# Nanobody design against a phage SaV-like protein

The target is SaV-like, from an uncultured Caudovirales phage: MAHTMKLFKKTEWTKPFPEKLEKRVSRIPTAELEMWIDQSIYEVGRCLSGYTKSRDIFYLEEARVGAEALHAVVEELYKRSVK

The starting binder is a nanobody, numbered sequentially along its chain: QVQLVESGGGLVQPGGSLRLSCAASGFTFSDYRMYWVRQAPGKGPEWLSHMGPDDSDKKYTDSVKGRFTISRDNAKNTLYLQMNSLKPDDTAVYYCVARDPLRFFIYYWGQGTQVTVSS

Folding the sequences together gives this model.
Amino acid sequence: MAHTMKLFKKTEWTKPFPEKLEKRVSRIPTAELEMWIDQSIYEVGRCLSGYTKSRDIFYLEEARVGAEALHAVVEELYKRSVK
Amino acid sequence: QVQLVESGGGLVQPGGSLRLSCAASGFTFSDYRMYWVRQAPGKGPEWLSHMGPDDSDKKYTDSVKGRFTISRDNAKNTLYLQMNSLKPDDTAVYYCVARDPLRFFIYYWGQGTQVTVSS
């Protein structure tokens, strides 16, 4: 458990998202990515709320995974908008 | 079409063991985070364990740590839960759950398998 908490230290977060997510997101149409945003925000919020209520690492891990997915979507949409 | 089919439940005495299986189809199983969730009578769902696409990211809720082991066989598209030292409080319907890796707000649930721990 303490080692799992250290897995969340900054070194594992220096890569903003996994290579697989970036490649998969790049193939999704813009309109579809845009439709996902609100529900994605809601789900991350639900996980974080669960964490603040319980301090259970499960919720924080779930939030981390969701935040990585949301970040991949935002990065791809940004790249498309500046091209 | 996504399908998750649990099996391996049944009646077992306290202290006994069961191994649950979840056969998956309709998606690239090796890309998905997988979960075990249970629901006891009159209670809300309880997240028990999950793992990432590989064996390096296994997590357990406190009530099952040391007694339950999650594992997967990506070649067989199957998720497992080894349950040891079962207690009456473990009586519940056990569900296999998959989370879409991109639409992470979408969860696919199996039909559940009943586990009853009673003497």

All structures and outcomes are computed, not measured, with each effect inferred by comparing predicted interfaces.

## Round 1: L102K, F105N, Y107R

In the binder's CDR3, Leu102 touches the target's Arg24, Val25 and Trp36, Phe105 lies against Trp36, Gln39, Ser40 and Glu43, and Tyr107 hydrogen-bonds to Glu43. Which label fits these substitutions: beneficial, detrimental or neutral?

Prediction: Detrimental. The variant cannot be placed reliably, and the starting design stays. Bringing charged and polar groups to the nonpolar surface around Trp36 may be the cause.

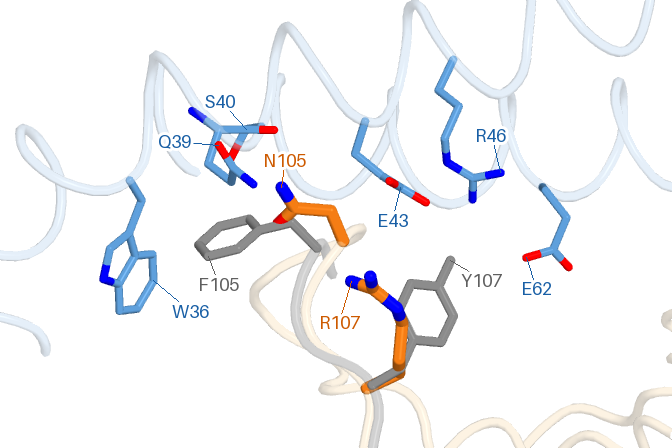
Y107R and F105N, overlaid on the earlier pose near target Trp36, Glu43 and Arg46, with old side chains gray, new ones orange and target residues blue. These views use one predicted model apiece and draw its polar contacts as dashes; the text follows the consensus of the predictions, so the two can differ.

## Round 2: R103Y

The binder's Arg103, in CDR3, rests against target Trp36. Is R103Y expected to bind better, worse or the same?

Prediction: Better, and it is carried forward. Tyr103 keeps the Trp36 contact and hydrogen-bonds to target Glu32. The binder repositions, its Asp100 taking over from Asp31 in pairing with target Arg24, while Leu102 and Phe104 add interactions with Trp36. The benefit may come from this wider rearrangement.

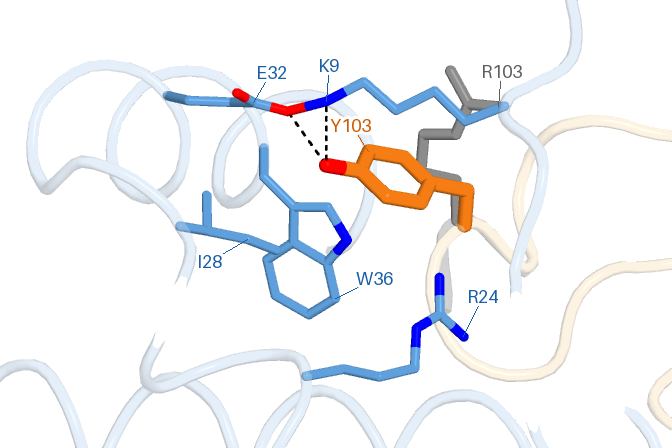
R103Y, with the old binder overlaid on the new pose, near target Glu32 and Trp36.

## Round 3: P53R, F104Y

The binder's Pro53, in CDR2, makes no lasting contact, while Phe104, in CDR3, nestles among target Trp36, Ser40, Glu43, Val44, Gly66 and Ala69. Is this pair a gain, a loss or a wash?

Prediction: A large loss, with no dependable binding mode, so neither is kept. The added hydroxyl may fit poorly in that largely nonpolar pocket, though P53R could also contribute.

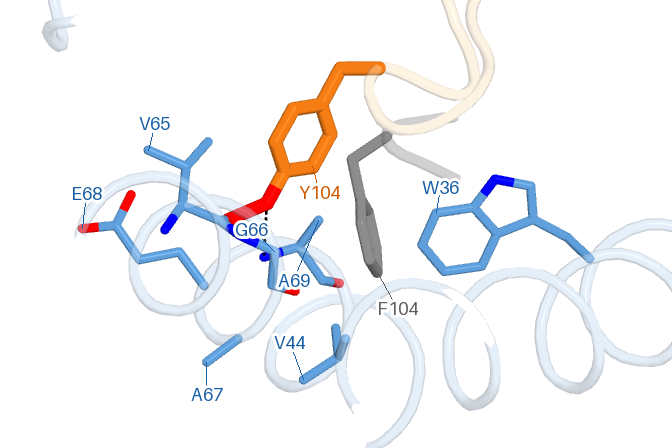
F104Y among target Trp36, Val44, Gly66 and Ala69.

## Round 4: G26W, F27A, R99Y

The binder's Gly26 and Phe27, in CDR1, do not engage the target, whereas Arg99, in CDR3, forms a salt bridge with target Glu62. Does modelled binding get worse or better?

Prediction: Much worse, most likely, and the variant is dropped. Its placement is uncertain. Tyrosine cannot supply the charge that pairs with Glu62, and the other substitutions might distort CDR1.

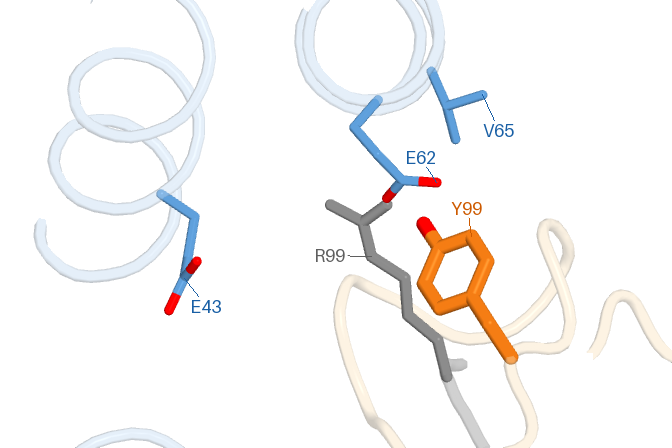
R99Y near target Glu43, Glu62 and Val65.

## Round 5: Y107R

The binder's Tyr107 now hydrogen-bonds to target Glu43 and Glu62. How would binding shift with arginine here?

Prediction: It would probably strengthen, and Y107R joins the best design so far. The binder settles differently, and Arg107 forms a salt bridge with Glu43, which seems to outweigh the nearby positive charge of target Arg46. This suggests that the other two substitutions drove the loss in round 1.

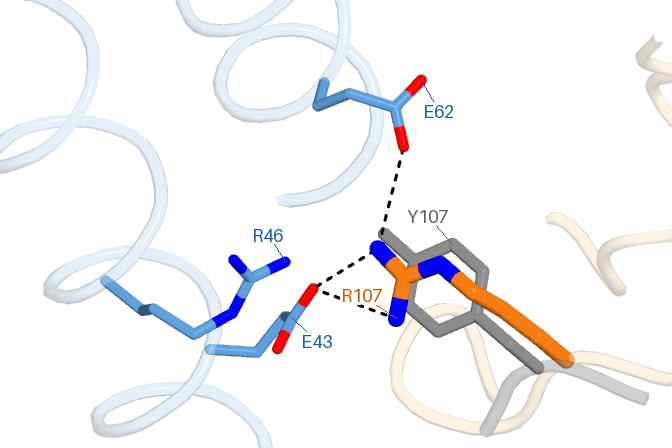
Y107R near target Glu43, Arg46 and Glu62.

## Round 6: D31E, L102D, F105V

The binder's Asp31, in CDR1, pairs with target Lys20. Leu102 touches target Leu21, Arg24, Val25 and Trp36, and Phe105 spans Trp36, Gln39, Ser40 and Glu43. Is this set positive, negative or null for predicted affinity?

Prediction: Strongly negative, most likely, and it is discarded. No credible arrangement emerges. As in round 1, position 102 receives a charge beside hydrophobic target residues, a plausible but unisolated cause.

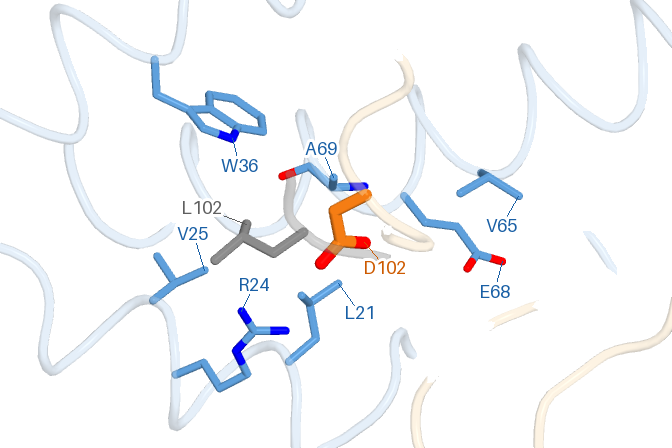
L102D, overlaid on the earlier pose, near target Leu21, Arg24, Val25 and Trp36.

## Round 7: P101T, Y103E, F105M

In the binder's CDR3, Pro101 grazes target Leu21, Arg24, Val65 and Ala69, Tyr103 touches Trp36 and hydrogen-bonds to Glu32, and Phe105 covers the patch from Trp36 to Glu43. Are these substitutions beneficial, detrimental or neutral?

Prediction: Highly detrimental, so none is retained. The model finds no convincing fit. Glutamate at 103 would face target Glu32, and repulsion between them may contribute.

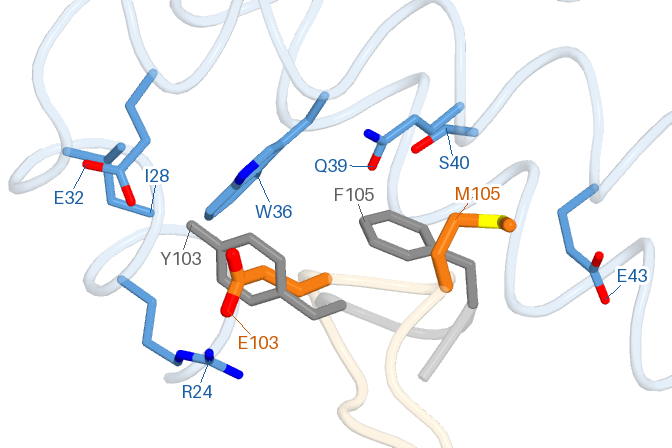
F105M and Y103E near target Glu32, Trp36, Gln39 and Glu43.

## Round 8: P101Y, F104Q, R107N

The binder's Pro101 makes only glancing contacts, Phe104 fills the pocket by target Val44 and Gly66, and Arg107 pairs with target Glu43. Is this variant expected to bind better, worse or the same?

Prediction: Far worse, and it is set aside. Its position on the target is unresolved. Losing an aromatic anchor, losing a salt bridge and crowding position 101 could each play a part.

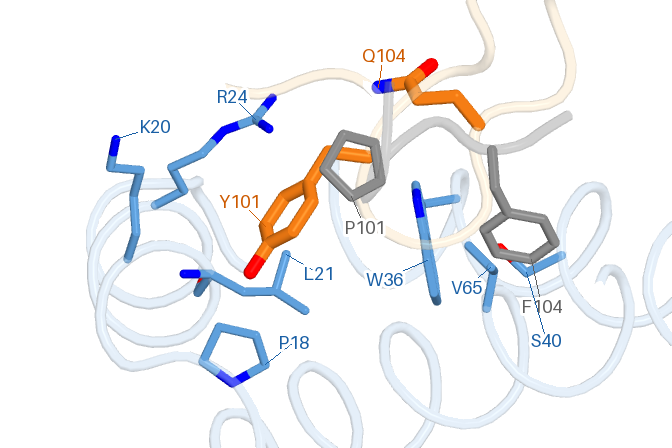
F104Q and P101Y, overlaid on the earlier pose, near target Leu21, Arg24, Trp36 and Val65.

## Round 9: D55G, P101T, F105A

The binder's Asp55, in CDR2, has no regular partner, Pro101 skims the target, and Phe105 contacts target Trp36, Gln39, Ser40 and Glu43. Gain, loss or wash?

Prediction: A gain, and all three are kept. Gly55 stays clear of the target, Thr101 touches it lightly, and Ala105 retains only Gln39. Binder Leu102 and Phe104 let go of Trp36, but Ser30 hydrogen-bonds to target Lys20 and Asp31 pairs with Arg24 again. Those CDR1 contacts may compensate. No single substitution can be credited, but a ring at 105 appears dispensable.

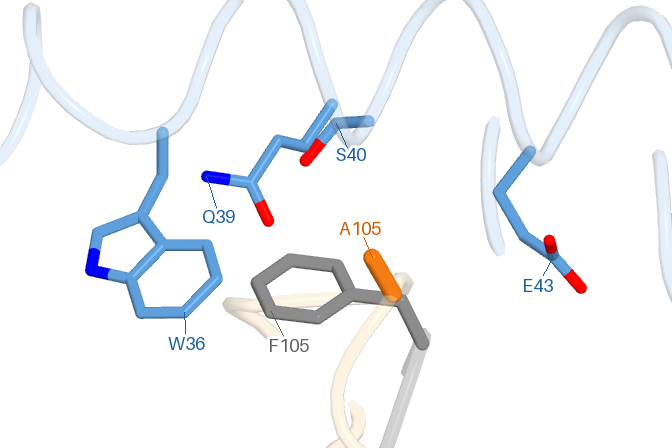
F105A near target Trp36, Gln39, Ser40 and Glu43.

## Round 10: Y103R, I106L

The binder's Tyr103 lies against target Glu32 and Trp36, hydrogen-bonding to the former, and Ile106, also in CDR3, touches Trp36. Does modelled binding get worse or better?

Prediction: Most likely neither, so the best design so far stands. Arg103 holds Trp36 without reaching Glu32, and Leu106 makes no consistent contact. These losses do not explain the level outcome.

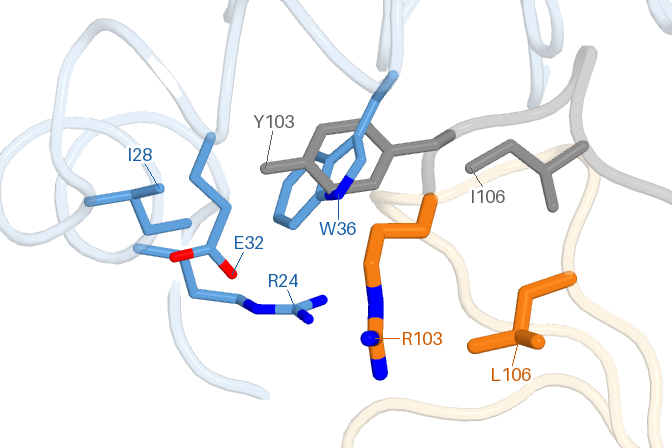
Y103R and I106L near target Glu32 and Trp36.

## Round 11: Y32F, L102P, Y103R

The binder's Tyr32, in CDR1, has no stable contact. Leu102 meets target Leu21, Arg24 and Val25, and Tyr103 engages Glu32 and Trp36. How would binding shift with these substitutions?

Prediction: It would probably strengthen, and the set is adopted. Phe32 remains unengaged, Pro102 adds target Ile28, and Arg103 keeps Trp36 while forming a salt bridge with Glu32, despite nearing target Arg24. The backbone of binder Phe104 gains a hydrogen bond to Ser40, as contacts outside CDR3 reshuffle. Proline may shape the loop so that arginine reaches Glu32, though this is not isolated.

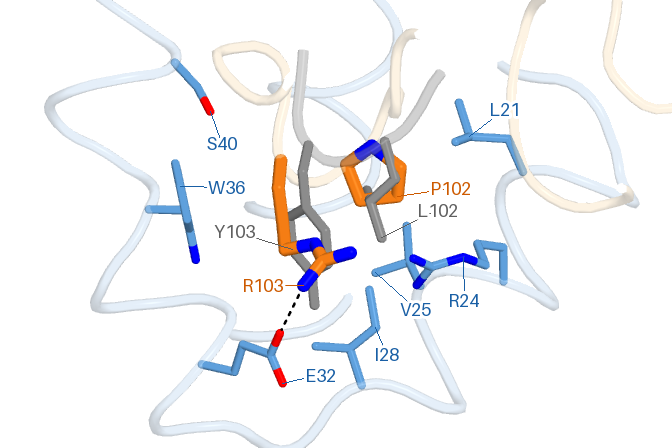
L102P and Y103R near target Arg24, Ile28, Glu32 and Trp36.

## Round 12: R33L, D100Y

The binder's Arg33, in CDR1, touches target Val65, and Asp100, in CDR3, forms a salt bridge with target Arg24. Is this pair positive, negative or null for predicted affinity?

Prediction: Strongly negative, most likely, and it is left behind. The complex is not modelled reliably. The pair removes charges that complement Arg24 and the nearby target Glu62, and either loss might matter.

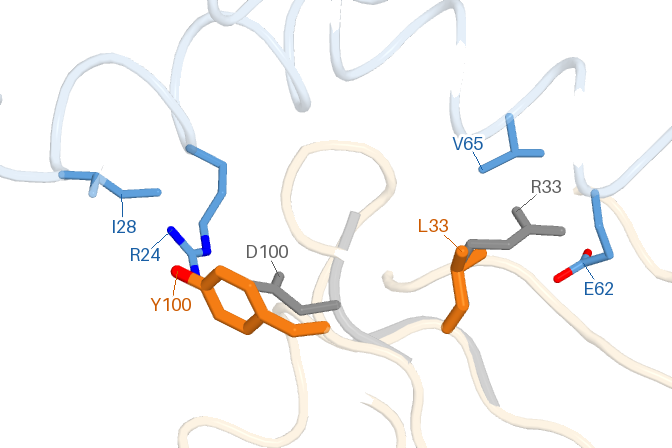
D100Y and R33L, overlaid on the earlier pose, near target Arg24, Glu62 and Val65.

## Round 13: T101V, I106L

The binder's Thr101 brushes target Leu21, Val65 and Ala69, and Ile106 leans on Trp36. Are these substitutions beneficial, detrimental or neutral?

Prediction: Beneficial, and both are carried forward. Each keeps the same neighbours, while binder Arg107 regains its salt bridge with target Glu43 and Asp54 leaves target Lys20. Valine may suit its nonpolar surroundings better than threonine, but the contacts explain little.

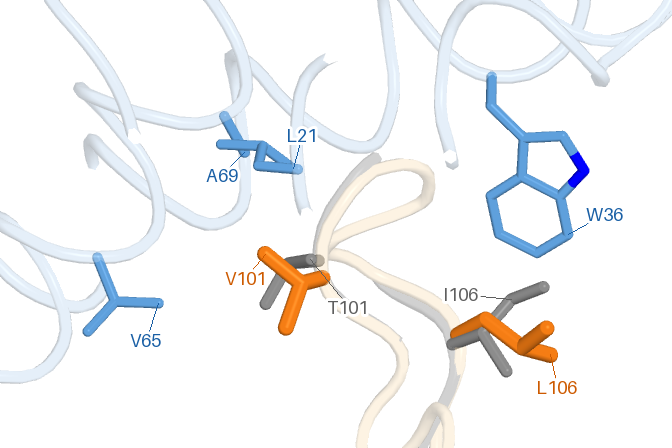
T101V and I106L near target Leu21, Trp36, Val65 and Ala69.

## Round 14: V101P, R103L, R107Y

The binder's Val101 sits lightly against target Leu21, Val65 and Ala69, while Arg103 and Arg107 pair with target Glu32 and Glu43, respectively. Is this variant expected to bind better, worse or the same?

Prediction: Far worse, so it is not kept. Pro101 meets target Arg24, Leu103 touches Glu32, Leu33 and Trp36, and Tyr107 hydrogen-bonds to Glu43. The binder moves, separating its Asp31 from Arg24 and its Arg33 from Glu62. The combined loss of charge pairing is the likely cost.

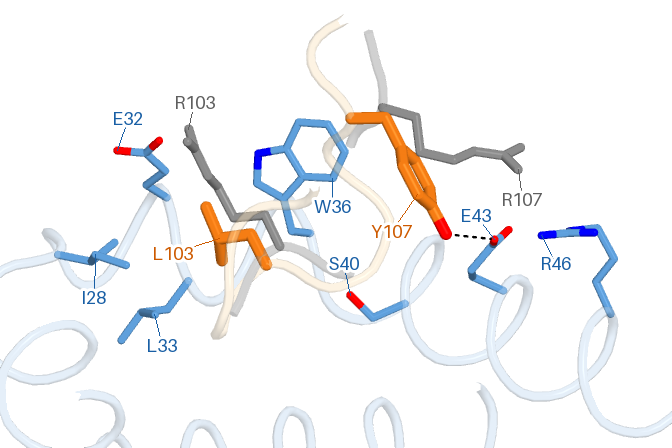
R103L and R107Y near target Glu32, Leu33, Trp36 and Glu43.

## Round 15: G55E, P102L, A105F

The binder's Gly55 is free of the target, Pro102 fits against target Leu21, Arg24, Val25 and Ile28, and Ala105 touches Trp36 and Gln39. Gain, loss or wash?

Prediction: A loss, and the best design so far is unchanged. Glu55 finds no partner, Leu102 trades Ile28 for Trp36, and Phe105 adds Ser40. CDR1 gains bonds to target Lys20, but Arg103 loses Glu32 and the Phe104 backbone loses its bond to Ser40. The bulkier residues may hold CDR3 away from those partners.

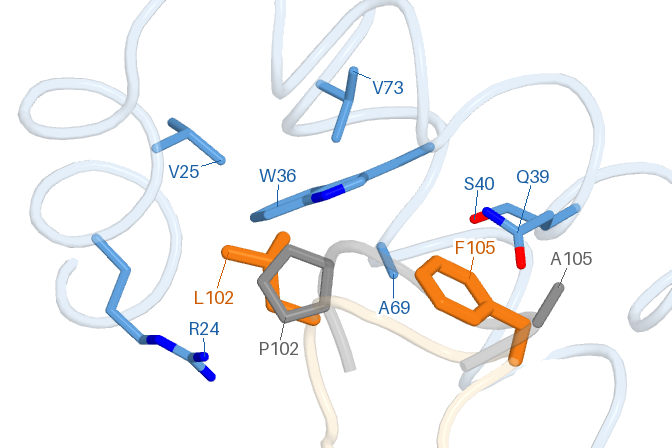
P102L and A105F near target Val25, Trp36, Gln39 and Ser40.

## Round 16: D100Y, V101S, L106W

The binder's Asp100 pairs with target Arg24, Val101 grazes Leu21, Val65 and Ala69, and Leu106 contacts Trp36. Does modelled binding get worse or better?

Prediction: Much worse, most likely, and the set is dropped. No trustworthy placement results. D100Y recurs from round 12, casting suspicion on the lost salt bridge, although a bulky Trp106 or polar Ser101 could contribute.

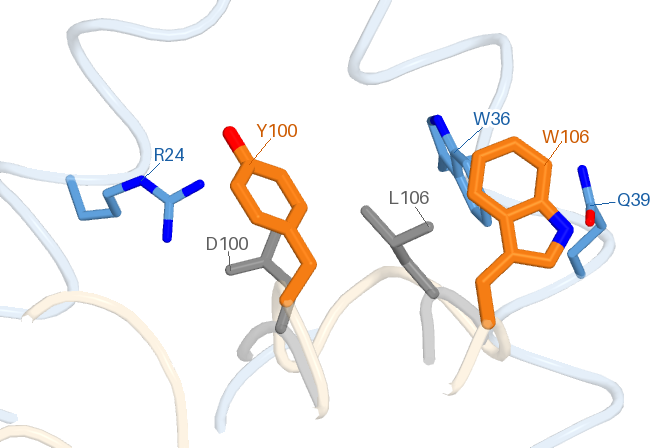
L106W and D100Y, overlaid on the earlier pose, near target Arg24, Trp36 and Gln39.

## Round 17: F104L

The binder's Phe104 sits among target Glu43, Val44, Cys47, Val65 and Gly66, with its backbone hydrogen-bonded to Ser40. How would binding shift with leucine here?

Prediction: It would likely weaken sharply, so phenylalanine stays. Leu104 touches Ser40, Glu43, Gly66 and Ala69, but misses Val44, Cys47, Val65 and the backbone bond. Binder Arg99 also loses some contact with Glu43. This lone substitution suggests that the pocket needs the ring's size and shape as well as its hydrophobicity.

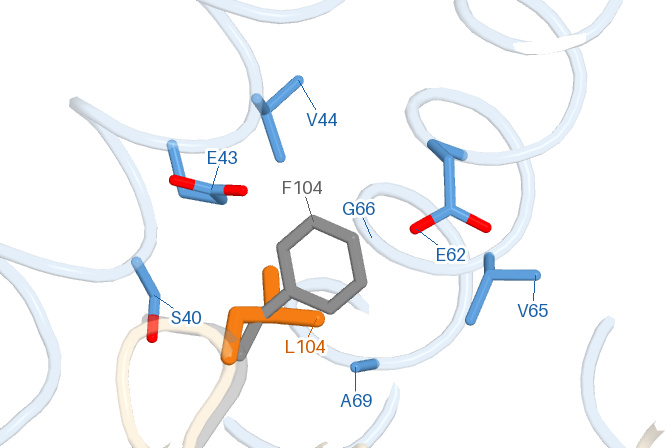
F104L among target Ser40, Glu43, Val44, Gly66 and Ala69.

## Round 18: K59Y

The binder's Lys59, in CDR2, forms a salt bridge with target Glu61. Is K59Y positive, negative or null for predicted affinity?

Prediction: Null, most likely, and lysine is retained. Tyr59 hydrogen-bonds to target Asp56 and rests against Phe58, apparently an even exchange for the salt bridge.

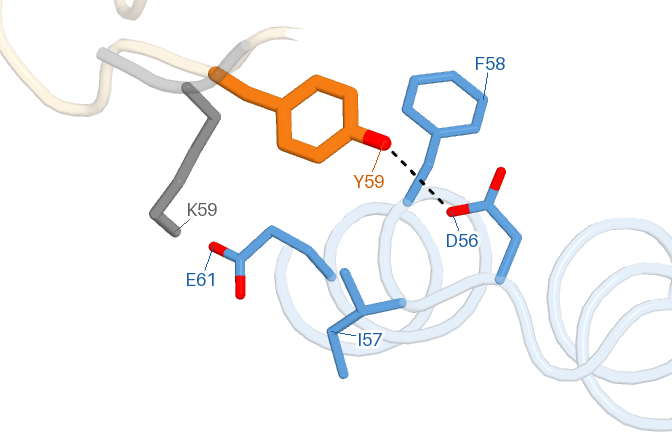
K59Y near target Asp56, Phe58 and Glu61.

## Round 19: Y35K, R103K, F104R

The binder's Tyr35, in CDR1, touches target Phe58 and hydrogen-bonds to Glu62. Arg103 engages target Glu32 and Trp36, and Phe104 occupies the pocket by Val44. Are these substitutions beneficial, detrimental or neutral?

Prediction: Highly detrimental, and none is kept. The variant has no well-defined position on the target. Burying a charge at 104 is a likely cause, though the two lysines may add to it.

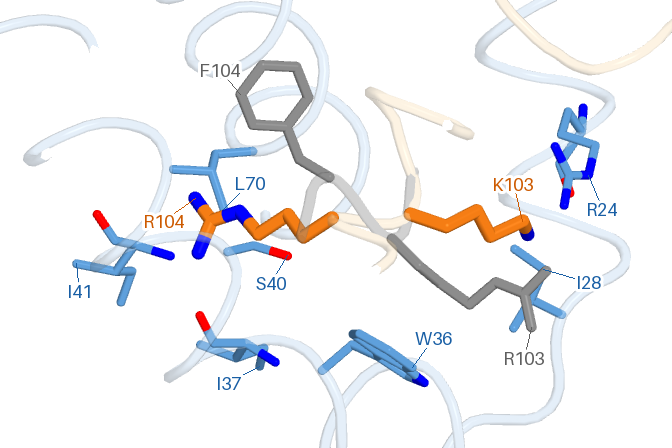
F104R and R103K, overlaid on the earlier pose, near target Arg24, Trp36 and Ser40.

## The resulting design

The best design overall comes from round 13 and is predicted to bind far better than the start, with a confidently modelled interface. It carries Y32F, D55G, P101V, L102P, F105A, I106L and Y107R, with position 103 back at arginine.

Its sequence is: QVQLVESGGGLVQPGGSLRLSCAASGFTFSDFRMYWVRQAPGKGPEWLSHMGPDGSDKKYTDSVKGRFTISRDNAKNTLYLQMNSLKPDDTAVYYCVARDVPRFALRYWGQGTQVTVSS

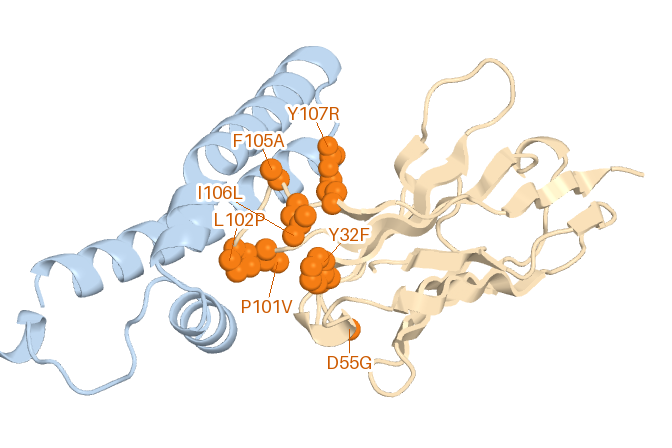
The whole final complex, with the target pale blue, the binder pale orange and side chains that differ from the start as orange spheres.

## What this target wants

The predictions favor a binder whose CDR3 sets nonpolar side chains against the target's helices and surrounds them with complementary charges. The clearest anchor is binder Phe104, in the pocket by target Val44, Cys47, Val65 and Gly66. The favored loop also has proline at 102 against target Leu21, Val25 and Ile28, valine at 101, and alanine and leucine at 105 and 106 beside Trp36, although these arrived in combinations.

Among the charges, the predictions favor binder Arg107 for target Glu43, and keeping Arg99 and Arg33 for Glu62 and Asp31 and Asp100 for Arg24. Position 103 suits arginine or tyrosine, either of which can bridge target Trp36 and Glu32. Binder Tyr35, Trp47 and His50 cover target Phe58, and position 59 accepts lysine or tyrosine.

The predictions argue most directly against replacing Phe104. More tentatively, since these substitutions came in groups, they argue against a charge at 102, an acid at 103, renewed bulk at 102 and 105, and removing the charges at 33, 99 and 100.